Side-chain swaps in a nanobody designed against a DUF3606 protein

The target was a DUF3606 domain-containing protein from Alphaproteobacteria: MAARQPIATAPKDGSKVTVYWTDGNGVMNESIAQYRSAERLKALGGDVDPNDIGWWAAIDGHTQKKIDPTSWRPASGDDDDDS

Its site spanned helical residues (R40, L41, L44, D52), strand residues (including Q34, R36, W56, A58 and Q64) and loops carrying K16, G45 to D47, G61 and H62.

The starting binder was a nanobody: QVQLQESGGGLVQPGSSLRLSCAASGFNKSVYYMHWVRQAPGKGPEWVSIINDKGTYINYATSVKGRFSISRDNPSKTLYLQMNSLRPEDSAVYYCARGFEGNFNDDGGYYYDYRGQGTQVTVSS

Predicted starting complex, target first:
Amino acid sequence: MAARQPIATAPKDGSKVTVYWTDGNGVMNESIAQYRSAERLKALGGDVDPNDIGWWAAIDGHTQKKIDPTSWRPASGDDDDDS
Amino acid sequence: QVQLQESGGGLVQPGSSLRLSCAASGFNKSVYYMHWVRQAPGKGPEWVSIINDKGTYINYATSVKGRFSISRDNPSKTLYLQMNSLRPEDSAVYYCARGFEGNFNDDGGYYYDYRGQGTQVTVSS
């Protein structure tokens, strides 16, 4: 069991984490998200558009949306070893 | 401002061909893969095909492999989907979509972050 942490401590390496964010209707959401960093964008080949940088959450099984999360926790995965 | 605009849909009979086009602008194409995705009424979106910016990586959903061909023309910034041997189950709104490179969902498929308004393909006998 992992406690929520402030978003500033979240990994920005593109790995999937669980994030908590409030949508435009004031509803708290829990989503799997990944950070798109300036370093990753540069490595992929070019000018970094600041609008690409940030947290992108899976809204459903197929769609990501840029969001502004406040806290996070590690995502559960089959590869995790609790021991 | 990301802009994606599809065209080329229509009403055709089974066995027909159509070629869809997508004008794609407003973003750095080297960072993003382009996809075709389709959605039939009352169903979730179905991934159809992917192409990278250089055209060196291409893949298709099993349901369309051998019948559909994705391509792009970089000077005109246009993405294409050639659809041959169309079947009634191919009827859907077809979208071109942008996906961040290397971004897989839980099923090993892809995420998209922008798509166009779509073009309707209807295959009916």

Numbering is sequential along each chain, with no antibody scheme applied; CDR1 to CDR3 are the binder's variable loops. All structures and binding outcomes here were computed, not measured. Every swap was made in the binder, each mutant being built on the best design so far.

1. Against the starting design, F100E with N103Y was predicted to give a poorer binder. In CDR3, F100 had rested against target R36, R40, L41 and L44, while N103 hydrogen-bonded to target Q34 and Q64. The mutant could not be placed reliably. Glutamate probably suited the leucines poorly, although neither swap was isolated.

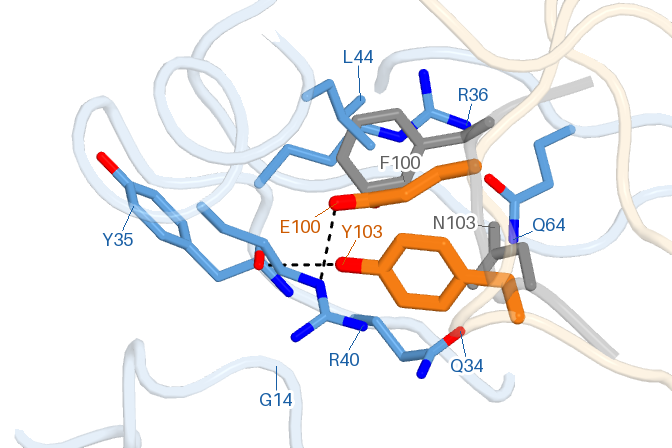
F100E and N103Y near target Q34, R36, R40, L44 and Q64, with old side chains gray, new ones orange and target residues blue. Here and below, any dashes link polar atoms that lie close in one sampled model; the text goes by what most predictions agree on, which may be fewer bonds.

2. When G99S was introduced, the computed verdict for binding was impairment. G99 in CDR3 had no lasting target contact, and the mutant's pose was uncertain, so contacts did not explain the result.

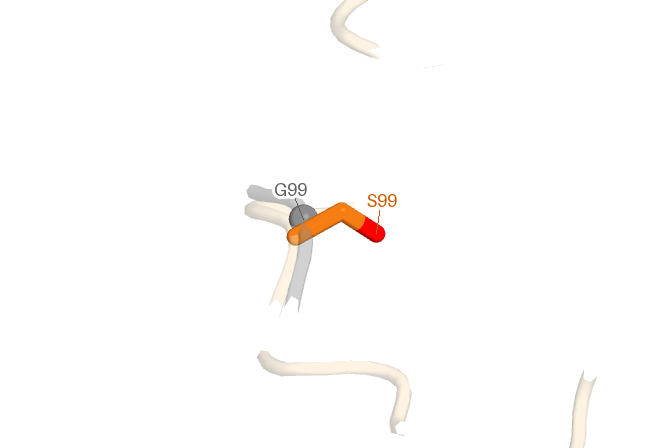
G99S, with no target residue near enough to draw.

3. The N28H, Y32N and Y111S form was predicted to grip the target far less tightly. In CDR1, N28 had hydrogen-bonded to the backbone of target D47, and Y32 to target D52. Y111 in CDR3 had lain across target A58 and G61 to Q64. No dependable pose emerged, and any of the swaps could have contributed.

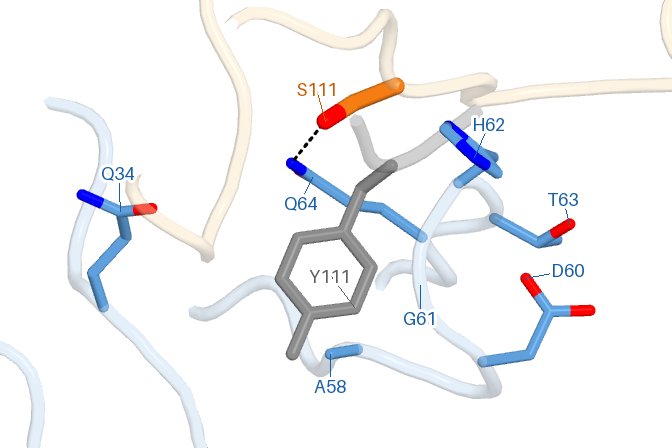
Y111S beside target A58 and D60 to Q64.

4. With Y111S alone, predicted binding fell sharply. This swap was enough to leave the complex uncertain, probably because serine was too small to replace the tyrosine ring across target A58, G61, H62, T63 and Q64.

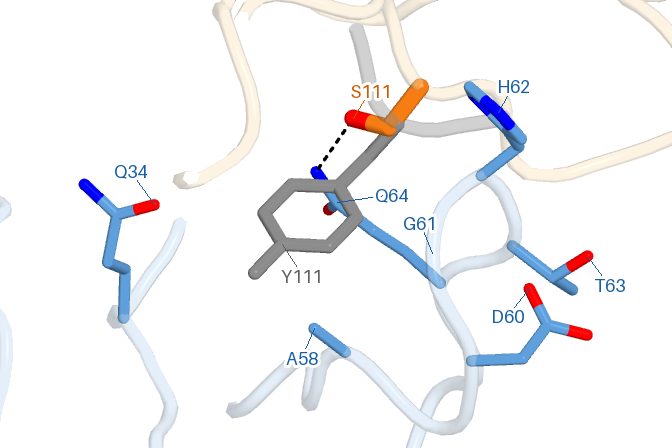
Y111S facing target A58, G61, H62, T63 and Q64.

5. The modelled outcome of N105D with Y111S was a large loss of engagement. N105 in CDR3 had hydrogen-bonded to the backbone of target G61, and aspartate lacks its donor group. The pose was unreliable, but since Y111S alone was already very damaging, the share due to N105D remained unknown.

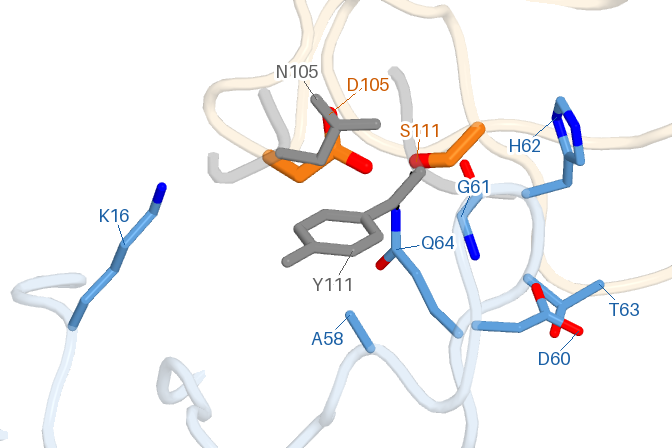
N105D and Y111S near target K16, A58, G61 and H62.

6. In mutant D53N, predicted target binding was enhanced. D53 in CDR2 had no steady partner, whereas N53 grazed target L44; elsewhere, binder D113 gained packing against target Q64. A neutral amide was probably easier to accommodate beside leucine than a charged carboxylate. D53N was carried forward.

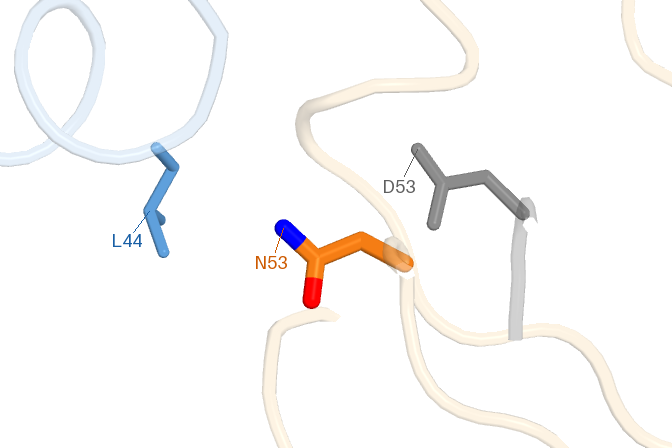
D53N beside target L44.

7. Against the best design so far, N103Y with Y111T was predicted to give a much poorer binder. N103 had hydrogen-bonded to target Q34, and Y111 had covered target A58, G61, H62 and Q64. No trustworthy pose was found. Threonine, like serine, probably could not replace the ring, though N103Y may also have contributed.

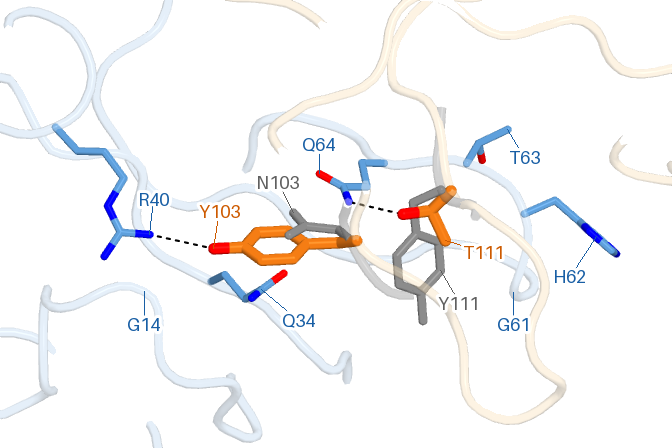
N103Y and Y111T near target Q34 and G61 to Q64.

8. When Y32L was introduced, the computed verdict was severe impairment. Y32 had both packed against and hydrogen-bonded to target D52, whereas the mutant's placement was uncertain. Leucine offers no hydroxyl, suggesting that hydrophobic bulk alone did not suit this acidic neighbor.

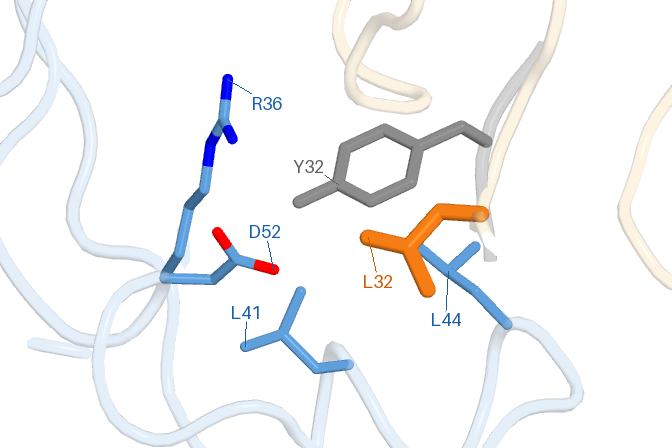
Y32L among target R36, L41, L44 and D52.

9. The Y32P and R98K form was expected to hold the target far less tightly. Proline removed the tyrosine that engaged target D52 and may have distorted CDR1. R98 in CDR3 had sat near the similarly charged target R36, and lysine retained that charge. No reliable pose resulted, and the two effects were not separated.

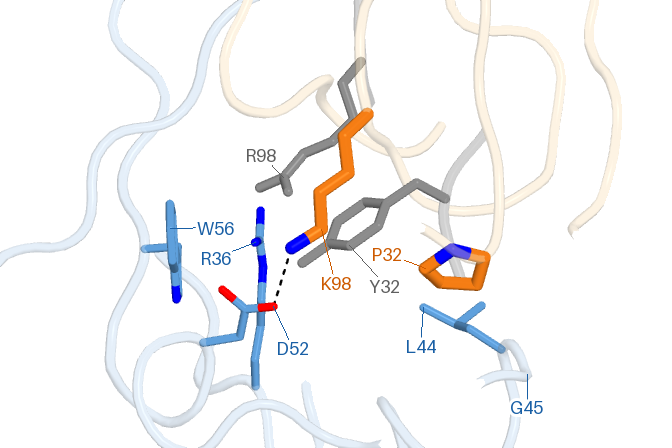
Y32P and R98K near target R36, L44, D52 and W56.

10. With F100D, N105I and Y112I, predicted binding dropped steeply. The mutant, which could not be positioned with confidence, lacked both the ring that met target R36, L41 and L44 and the amide that bonded to target G61 and H62. Binder Y112 had packed against target H62 and paired backbone to backbone with H62 and Q64; isoleucine could in principle keep that pairing.

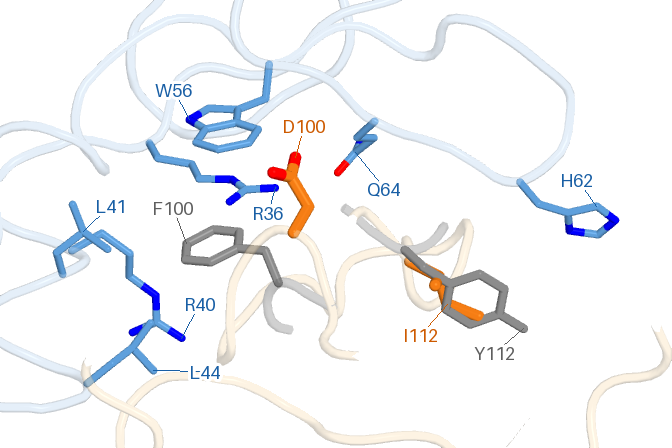
F100D and Y112I laid onto the earlier design's pose, near target R36, L41, L44, H62 and Q64.

11. The modelled outcome of N28S, Y32T and F104Y was a large loss of engagement. S28 hydrogen-bonded to target D49 instead of the G45 and D47 backbones, and T32 met target L44 instead of D52. Y104 kept the backbone bond to target K16. Some packing was gained elsewhere, but the losses included binder V31's contact with target L44 and binder E101's salt bridge to target R40. Losing Y32 was a plausible cause, though not isolated here.

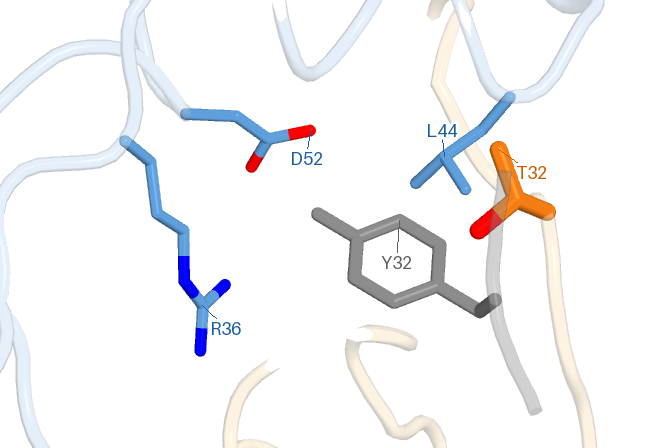
Y32T near target R36, L44 and D52.

12. In the mutant carrying N103D and F104E, predicted binding was enhanced. D103 gave up the hydrogen bond to target Q34, while E104 kept the backbone bond to target K16. Added negative charge may have suited that lysine, but the contacts, which also thinned elsewhere, did not explain the gain. Both swaps were carried forward.

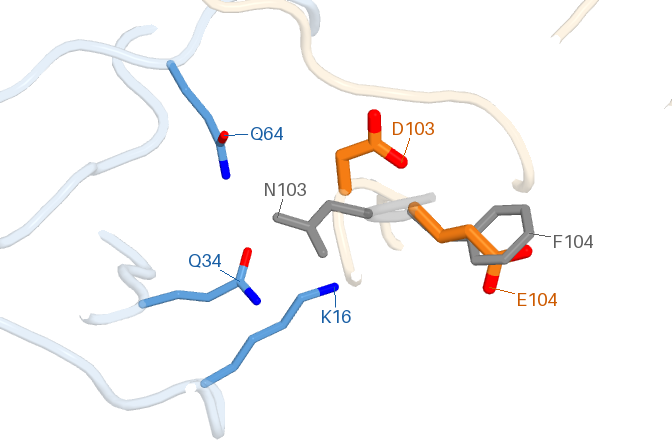
N103D and F104E near target K16, Q34 and Q64.

13. Against the best design so far, G26A with G102L was predicted to give a poorer binder. G26 in CDR1 had brushed target D49, and the G102 backbone in CDR3 had bonded to target K16; neither replacement held a contact. Binder N28 and E104 also lost their hydrogen bonds, although D103 gained a salt bridge to target K16. Replacing flexible glycines may have shifted both loops.

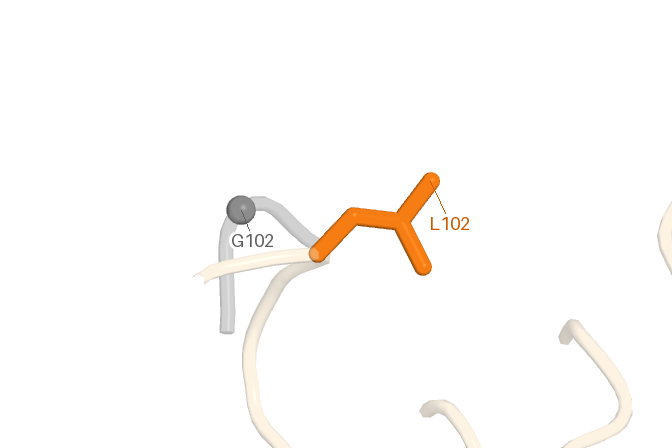
G102L, with the old binder laid onto the new pose and no target residue near enough to draw.

14. When K29F, G99S and D103N were introduced, the computed verdict was improvement. Restored N103 regained its hydrogen bond to target Q34, while positions 29 and 99 had no steady contact before or after. Binder N53 now bonded to the backbone of target L44, and binder E101 packed against that leucine. No single swap could be credited, and G99S alone had been unfavorable in the starting design. All three were carried forward.

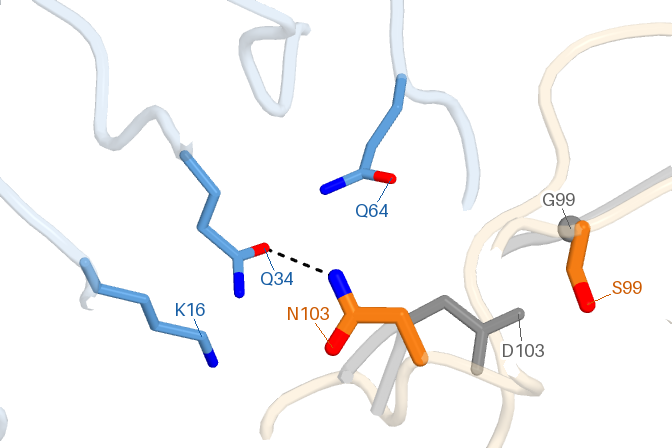
D103N and G99S, with target K16, Q34 and Q64.

15. The V31W, N105H and D106R form was predicted to grip far less tightly. V31 had fitted against target L44 and G45, N105 had bonded to target G61 and H62, and D106 had no stable partner. Tryptophan may have crowded the valine's space, but the pose was too uncertain to tell.

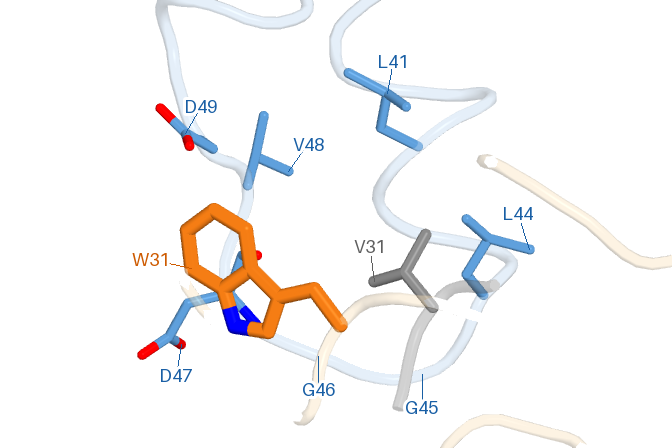
V31W beside target L41 and L44 to D49.

16. With D106E and Y111D, predicted binding fell sharply. D106 had lacked a steady contact, whereas Y111 had covered target A58, G61, H62 and Q64. No dependable pose emerged; given Y111S, exchanging the ring for a small charged group was the likelier cause.

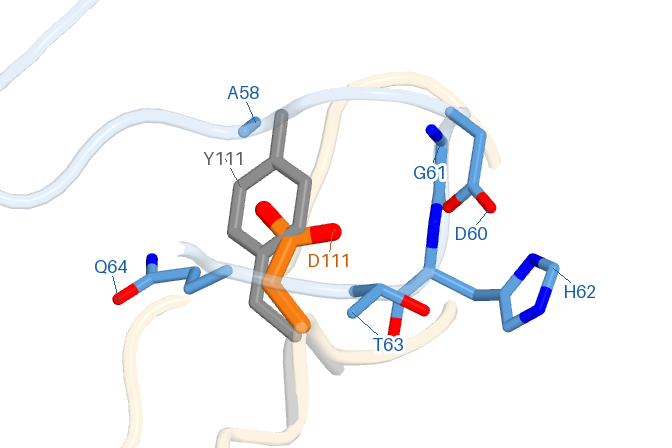
Y111D facing target A58 and D60 to Q64.

17. The modelled outcome of Y110S was a large loss of engagement. Y110 had only skimmed target G61 and H62, too little to explain the loss, and the mutant's placement was unreliable. The ring may have supported the shape of CDR3.

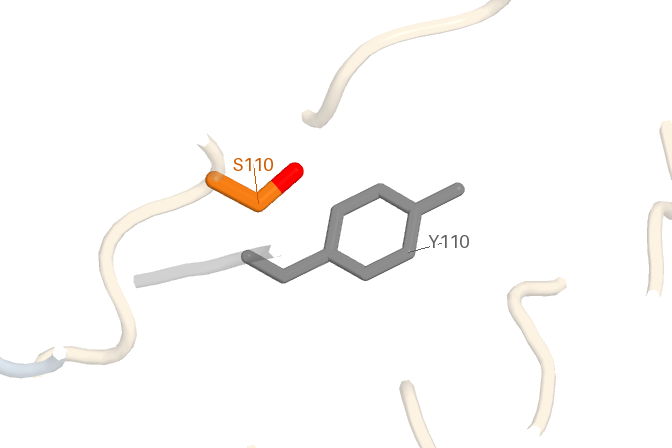
Y110S, with no target residue near enough to draw.

The best design overall was mutant 14, which differed from the start by K29F, D53N, G99S and F104E and was predicted to bind far better, with a confidently modelled interface: QVQLQESGGGLVQPGSSLRLSCAASGFNFSVYYMHWVRQAPGKGPEWVSIINNKGTYINYATSVKGRFSISRDNPSKTLYLQMNSLRPEDSAVYYCARSFEGNENDDGGYYYDYRGQGTQVTVSS

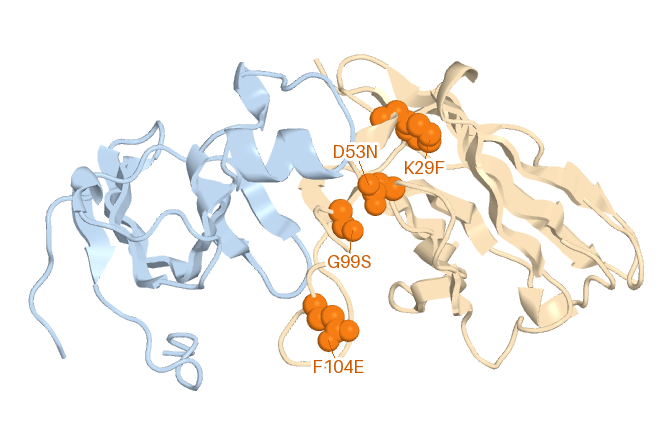
The final complex, with the target pale blue, the binder pale orange and side chains differing from the start as orange spheres.

The predictions most clearly favored tyrosines at three binder positions: Y32 to hydrogen-bond with target D52, Y111 to cover target A58, G61, H62 and Q64, and Y110, perhaps for loop support. They also preferred a neutral amide to an acid at binder position 53, beside target L44. On the weaker evidence of combined swaps, they favored compact V31 and aromatic F100 against target L44, amides at 28, 103 and 105 for hydrogen bonds, and glycines at 26 and 102. Binder Y112 supplied backbone pairing, while E101 and D113, never varied, formed salt bridges to target R40 and R36, respectively. The changes to avoid above all were those replacing the tyrosines at 32, 110 or 111 with smaller, nonaromatic side chains.